Researcher: A methionine on a helix of the target, a 4Fe-4S ferredoxin-type domain-containing protein from Chloroflexota, sits at the centre of our nanobody's site.

Target sequence: MSLRRLILTKTGQDVSRCRGCRLCDEEYSREQDIPLYSLIQLILMNDEEVLTSRTLWSDEVLRCARDACTRELDLEKILLVLREESIRRGLVKTEGHQ

Starting nanobody: QVQLVESGGGLVQAGGSLRLSCAASGRTSGILHGGWFRQAPGKEREFVAVVKLSSGITDYAHSVKGRFTISRDNAKNTVYLQMNSLKPEDTAVYYCAVLVRLGPGRHEIYWGQGTQVTVSS

Predicted starting complex, target first:
Amino acid sequence: MSLRRLILTKTGQDVSRCRGCRLCDEEYSREQDIPLYSLIQLILMNDEEVLTSRTLWSDEVLRCARDACTRELDLEKILLVLREESIRRGLVKTEGHQ
Amino acid sequence: QVQLVESGGGLVQAGGSLRLSCAASGRTSGILHGGWFRQAPGKEREFVAVVKLSSGITDYAHSVKGRFTISRDNAKNTVYLQMNSLKPEDTAVYYCAVLVRLGPGRHEIYWGQGTQVTVSS
């Protein structure tokens, strides 16, 4: 199952609705290796790099993600699904992750 | 700084075939994946197919699986969509897209202008 389809199935959200405004990146955290806008682009093109991103595991990013996309997407729910999928695929990186 | 030019759209009867082409130019060295999306009148844009340019690994929307084939020619910086067994519900504007890595943690999708595909019954 592609990442786009997974997100749609689990959250009811279609990431192709991203309008490219980049508002989700206005407060880029040091805890992110991939900004939220770029994560959305990776999901759209089914790029599994999103599943190994340190960004998925930042509690600060998660806490702010609900309001990061004001119009189209609930990024908090999307991040939670990506965490679950990363675990399911055995892609969680804890040690040596930079 | 990637420009995409689509071609190959048109009018075709149900059951027919079309082949779409998408030529990329400009700063093409960072292109990771090529893909096709489509948008029918009054509907949201939807995913059709993607190919990872390095490996050739593909993925398809369920509605087109088995009928459409995405492919690439890396030497020509071109992505193709072979559309067989076309149905009236495939009628849409088809957009080429490429995912480009612009730098560490920076990714962007570039979009073509779109080409119309109309499938008559």

Modeller: That is Met45, numbering each chain sequentially rather than by an antibody scheme. All structures and binding outcomes here are computed, not measured. Each variant is built on and compared with the incumbent, the best design so far.

Researcher: What about isoleucine 109 to phenylalanine? In CDR3, the isoleucine rests against the target's Gln41, Leu44 and Met45.

Modeller: It is a far poorer predicted binder, with no reliable pose. The ring may be too large to fit against that helix.

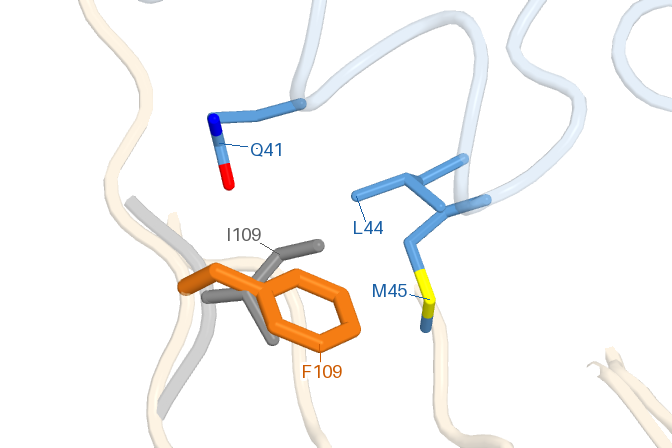
Isoleucine 109 (gray) to phenylalanine (orange), overlaid on the incumbent's pose beside target Gln41, Leu44 and Met45 (blue). Here and below, any dashes link polar atoms that lie close in one sampled model; some don't hold up in repeat predictions, and the text doesn't count them.

Researcher: And glycine 105 to tyrosine, also in CDR3? The glycine's backbone hydrogen-bonds to target Ser38.

Modeller: That comes out behind in the prediction. Tyrosine contacts target Asp33 and Pro35, but binder Arg106 approaches the similarly charged target Arg22, and binder Lys52 loses its salt bridge to target Glu48. Binder Phe37 also leaves target Leu44. A side chain here probably disturbs the loop's seating.

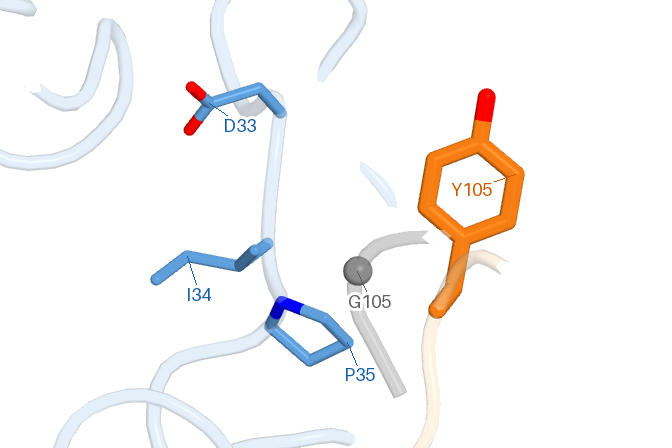
Glycine 105 to tyrosine, with target Asp33, Ile34 and Pro35.

Researcher: In CDR2, aspartate 59 hydrogen-bonds to target Ser2. How does aspartate 59 to proline fare?

Modeller: It is much less likely to bind, by the model, and has no dependable placement. Proline cannot make that bond and may distort the backbone.

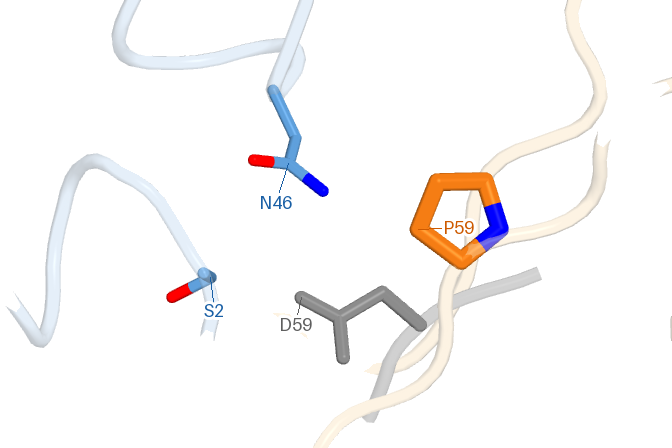
Aspartate 59 to proline, with target Ser2 and Asn46.

Researcher: Take glycine 34 to valine in CDR1, with leucine 99 to tyrosine in CDR3. The glycine grazes target Met45; the leucine lies against it and Gln41.

Modeller: Predicted binding is far weaker, and the pose is uncertain. Added bulk may crowd the methionine, though neither replacement can be singled out.

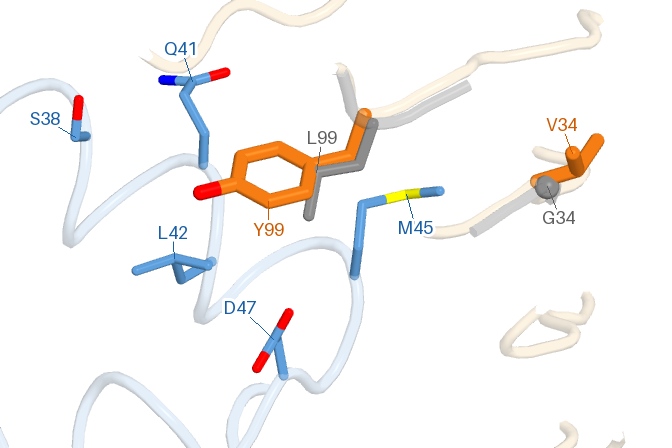
Glycine 34 to valine and leucine 99 to tyrosine, overlaid near target Gln41 and Met45.

Researcher: What of aspartate 59 to leucine, at the Ser2 contact?

Modeller: This is expected to reduce affinity. Leucine touches target Asn46 instead, while the nanobody loses its Lys52 salt bridge and the packing of Phe37 and Val50 on the target helix. The aspartate may help align this face.

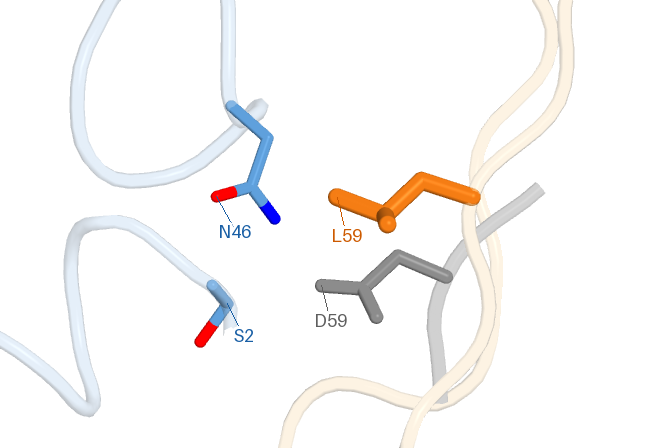
Aspartate 59 to leucine, with target Ser2 and Asn46.

Researcher: And glycine 105 to aspartate, where the backbone meets target Ser38?

Modeller: It is a poorer predicted binder. Without a trustworthy pose, contacts cannot explain why.

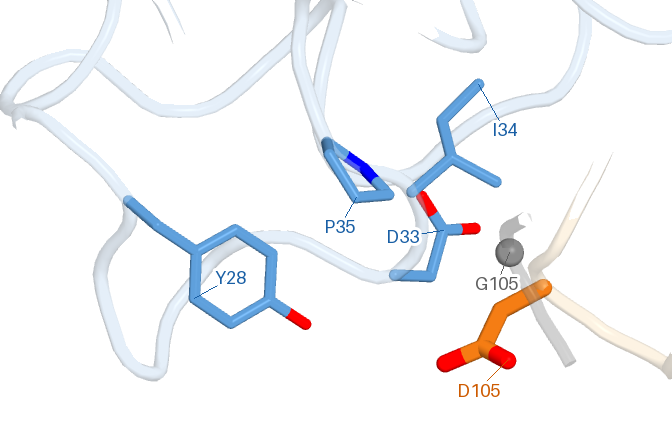
Glycine 105 to aspartate, with target Tyr28, Asp33, Ile34 and Pro35.

Researcher: Leucine 99 to arginine changes a residue touching target Gln41 and Met45. What follows?

Modeller: The variant falls far behind in the prediction and finds no convincing pose. Like tyrosine, arginine is larger and more polar than leucine, which probably suits the oily methionine poorly.

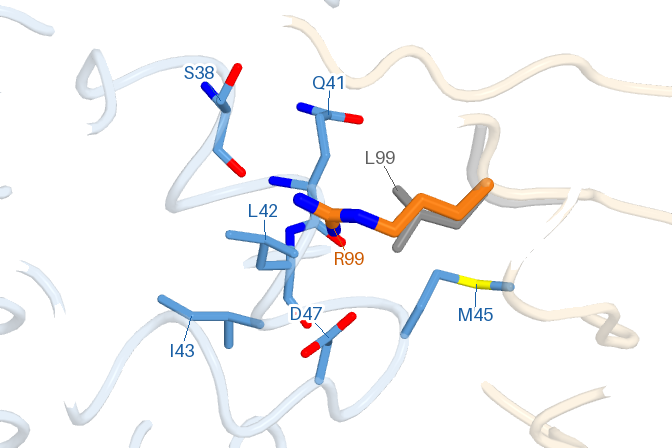
Leucine 99 to arginine, overlaid near target Gln41, Leu42 and Met45.

Researcher: How about aspartate 59 to serine, again opposite target Ser2?

Modeller: It is predicted to bind more weakly. Serine hydrogen-bonds to target Asn46 instead, and the Lys52 salt bridge goes. Polarity alone apparently cannot substitute for aspartate's reach and charge.

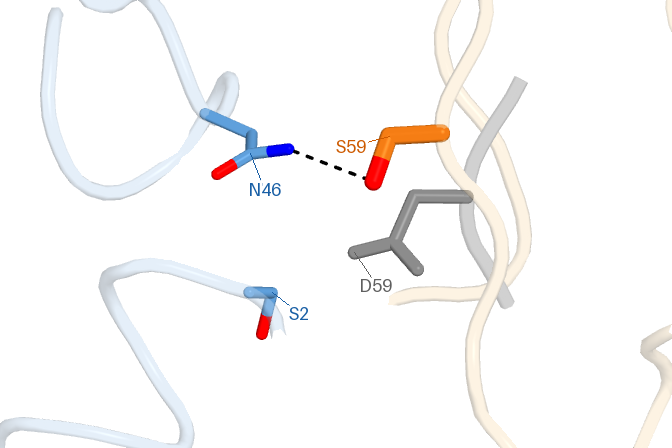
Aspartate 59 to serine, with target Ser2 and Asn46.

Researcher: Consider histidine 33 to phenylalanine in CDR1. The histidine leans on target Met45 and Asp47, hydrogen-bonding to the latter.

Modeller: The model makes binding much less likely and settles on no pose. Phenylalanine keeps a ring but lacks the nitrogens, probably leaving Asp47 without a partner.

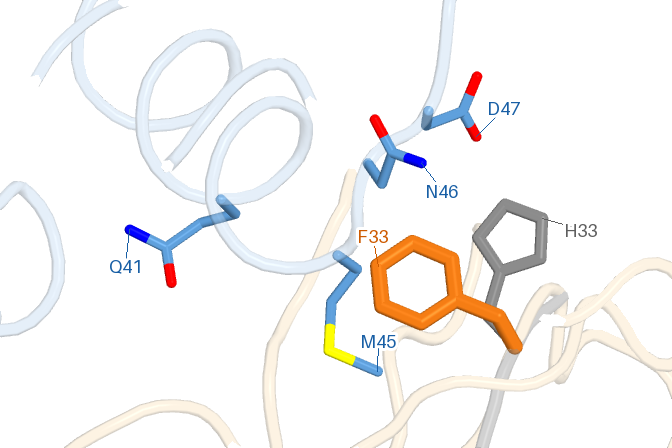
Histidine 33 to phenylalanine, overlaid near target Met45, Asn46 and Asp47.

Researcher: What does glycine 105 to isoleucine do, at the backbone bond to target Ser38?

Modeller: Expected affinity drops. Isoleucine reaches target Tyr28 and Pro35, but binder Arg106 again nears target Arg22, the Lys52 bridge breaks, and binder His107 leaves target Leu42. The loop seems to need glycine's smallness or flexibility.

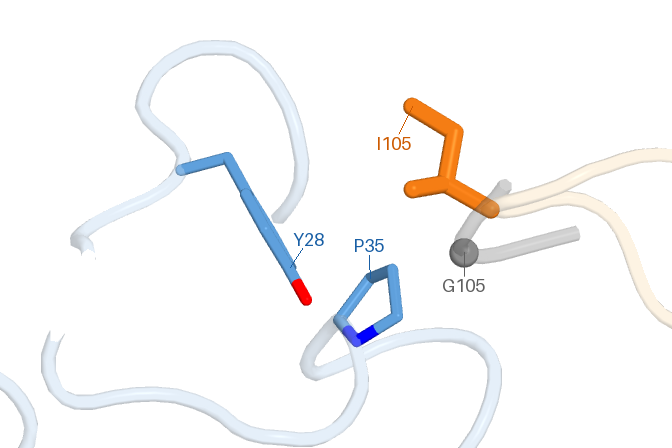
Glycine 105 to isoleucine, with the incumbent overlaid on the new pose, near target Tyr28 and Pro35.

Researcher: And glycine 35 to asparagine? This CDR1 glycine only brushes target Met45.

Modeller: That is a much poorer predicted binder, with no credible pose. The absence of a side chain may be what leaves room for the methionine.

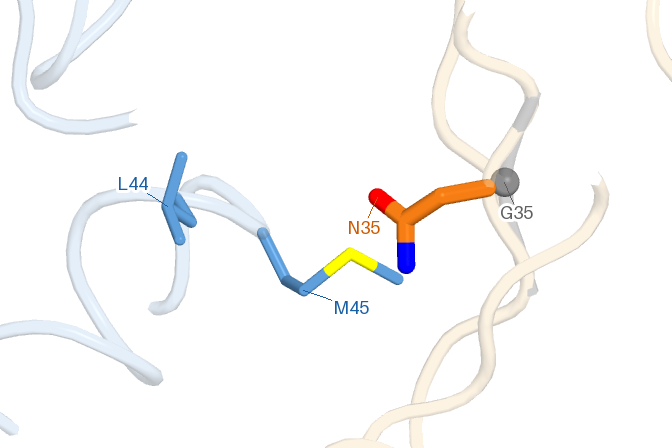
Glycine 35 to asparagine, overlaid near target Leu44 and Met45.

Researcher: What about isoleucine 109 to threonine, against target Gln41, Leu44 and Met45?

Modeller: It comes out ahead in the prediction and becomes the incumbent. Threonine trades that packing for a hydrogen bond to Gln41. In the framework, Phe37 and Glu44 gain contact with target Ser16 and Arg17 respectively, and binder Arg45 bonds to Ser16's backbone. A smaller, polar residue may let the nanobody settle closer.

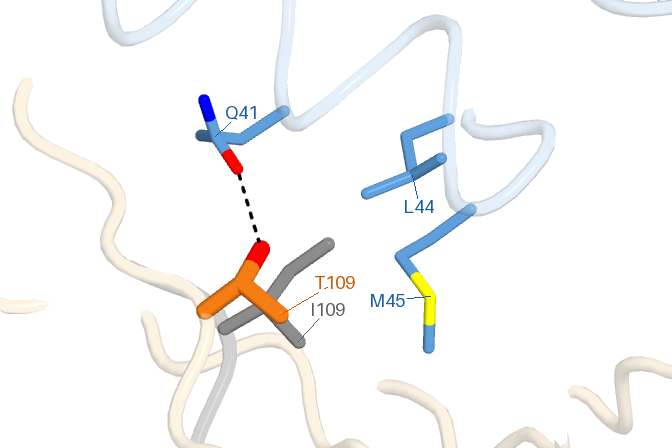
Isoleucine 109 to threonine, with target Gln41, Leu44 and Met45.

Researcher: Take glycine 30 to serine with arginine 106 to isoleucine. The CDR1 glycine has no lasting target contact; the CDR3 arginine lies on target Pro35.

Modeller: The pair is expected to enhance affinity, so both join Thr109 in the incumbent. Serine stays clear of the target, and isoleucine still meets Pro35. A nonpolar residue may suit proline and avoid repulsion from target Arg22, but neither replacement is tested alone.

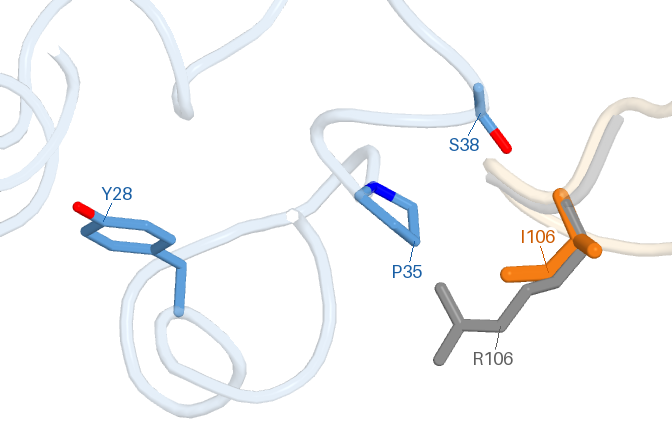
Arginine 106 to isoleucine, with target Tyr28, Pro35 and Ser38.

Researcher: And glycine 105 to methionine, at that backbone bond to target Ser38?

Modeller: It is predicted to bind far more weakly. The bond survives and methionine touches target Asp33 and Ile34, so the contacts do not explain the decline.

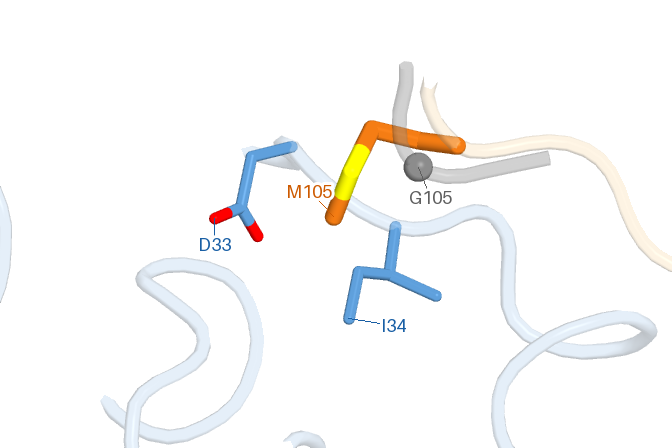
Glycine 105 to methionine, with target Asp33 and Ile34.

Researcher: Consider valine 98 to leucine with glutamate 108 to arginine, both in CDR3. Valine skims target Met45; glutamate salt-bridges target Arg22 and both touches and hydrogen-bonds to target Tyr37.

Modeller: This variant is less likely to bind, by the model. Leucine makes no steady contact, and binder Ile106 leaves Pro35. Arginine pairs with target Asp25 but presses against the positive Arg22. Repulsion is a plausible cause, though the replacements are not separated.

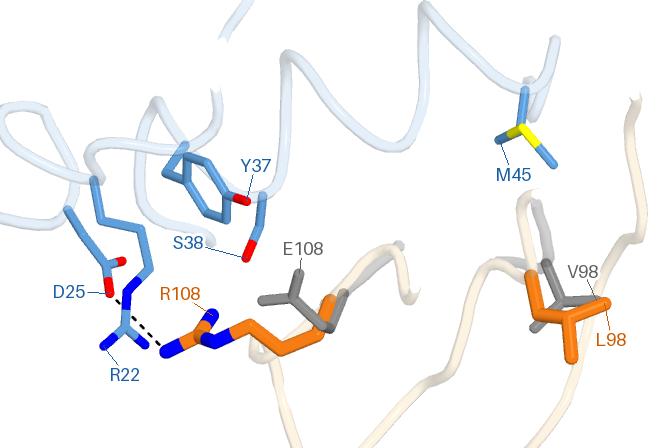
Valine 98 to leucine and glutamate 108 to arginine, with target Arg22, Asp25, Tyr37 and Met45.

Researcher: In CDR2, what of valine 50 to tryptophan with aspartate 59 to serine? They contact target Met45 and Ser2 respectively.

Modeller: Together they are expected to reduce affinity sharply. The pose shifts: tryptophan bonds to the backbone of target Met45 and Asn46, and serine hardly reaches Asn46. Binder His33 leaves Met45, and binder Trp111 leaves target Leu44. Serine alone was already unfavorable in an earlier design, and tryptophan's bulk may add to that.

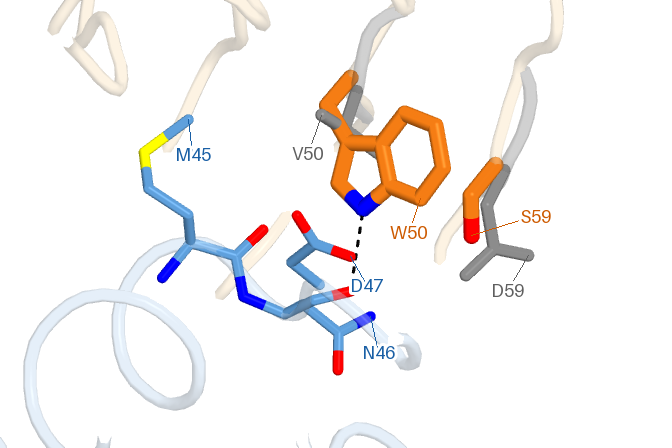
Valine 50 to tryptophan and aspartate 59 to serine, with the incumbent overlaid, near target Met45, Asn46 and Asp47.

Researcher: And histidine 107 to tyrosine in CDR3? The histidine rests on target Ser38 and Leu42, bonding to Ser38 through its backbone and also to target Glu49.

Modeller: It is a better predicted binder and becomes the incumbent. Tyrosine keeps those contacts and adds packing on Glu49, perhaps because it reaches farther. The Lys52 salt bridge is gained, although Gly105 loses its bond to Ser38.

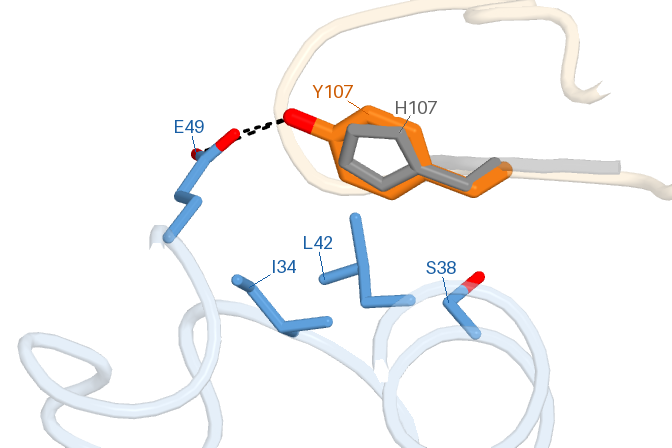
Histidine 107 to tyrosine, with target Ile34, Ser38, Leu42 and Glu49.

Researcher: Which design leads overall?

Modeller: This one, carrying Ser30, Ile106, Tyr107 and Thr109. It is a far better predicted binder than the start, with a confidently modelled interface.

Final nanobody: QVQLVESGGGLVQAGGSLRLSCAASGRTSSILHGGWFRQAPGKEREFVAVVKLSSGITDYAHSVKGRFTISRDNAKNTVYLQMNSLKPEDTAVYYCAVLVRLGPGIYETYWGQGTQVTVSS

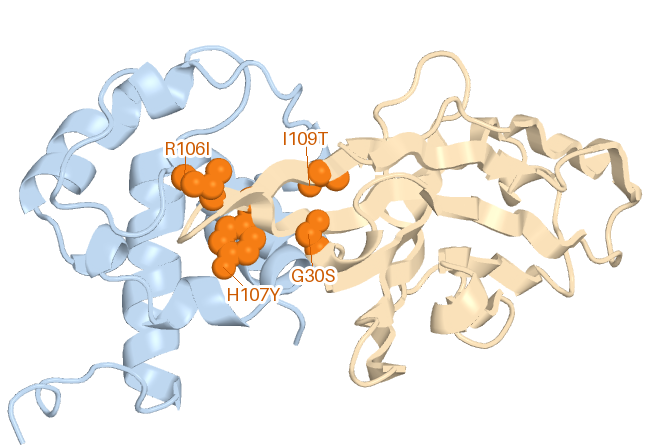
The final complex, with target pale blue, nanobody pale orange and changed side chains as orange spheres.

Researcher: What does this target want from a binder?

Modeller: The predictions favor a snug cradle for target Met45, made by binder Phe37, Val50 and Leu99, with His33 also bonding to target Asp47 and glycines at 34 and 35 leaving room. Around it they favor matched polar partners: Asp59 for target Ser2, Lys52 for Glu48, Glu108 for Arg22 and Tyr37, and a small hydroxyl side chain at 109 for Gln41. Tyrosine at binder 107 suits target Leu42 and Glu49, and a nonpolar residue at 106 may suit Pro35. They argue against extra bulk around Met45, positive charge beside Arg22, replacing Asp59, and every side chain tried at binder position 105, even those that add contacts.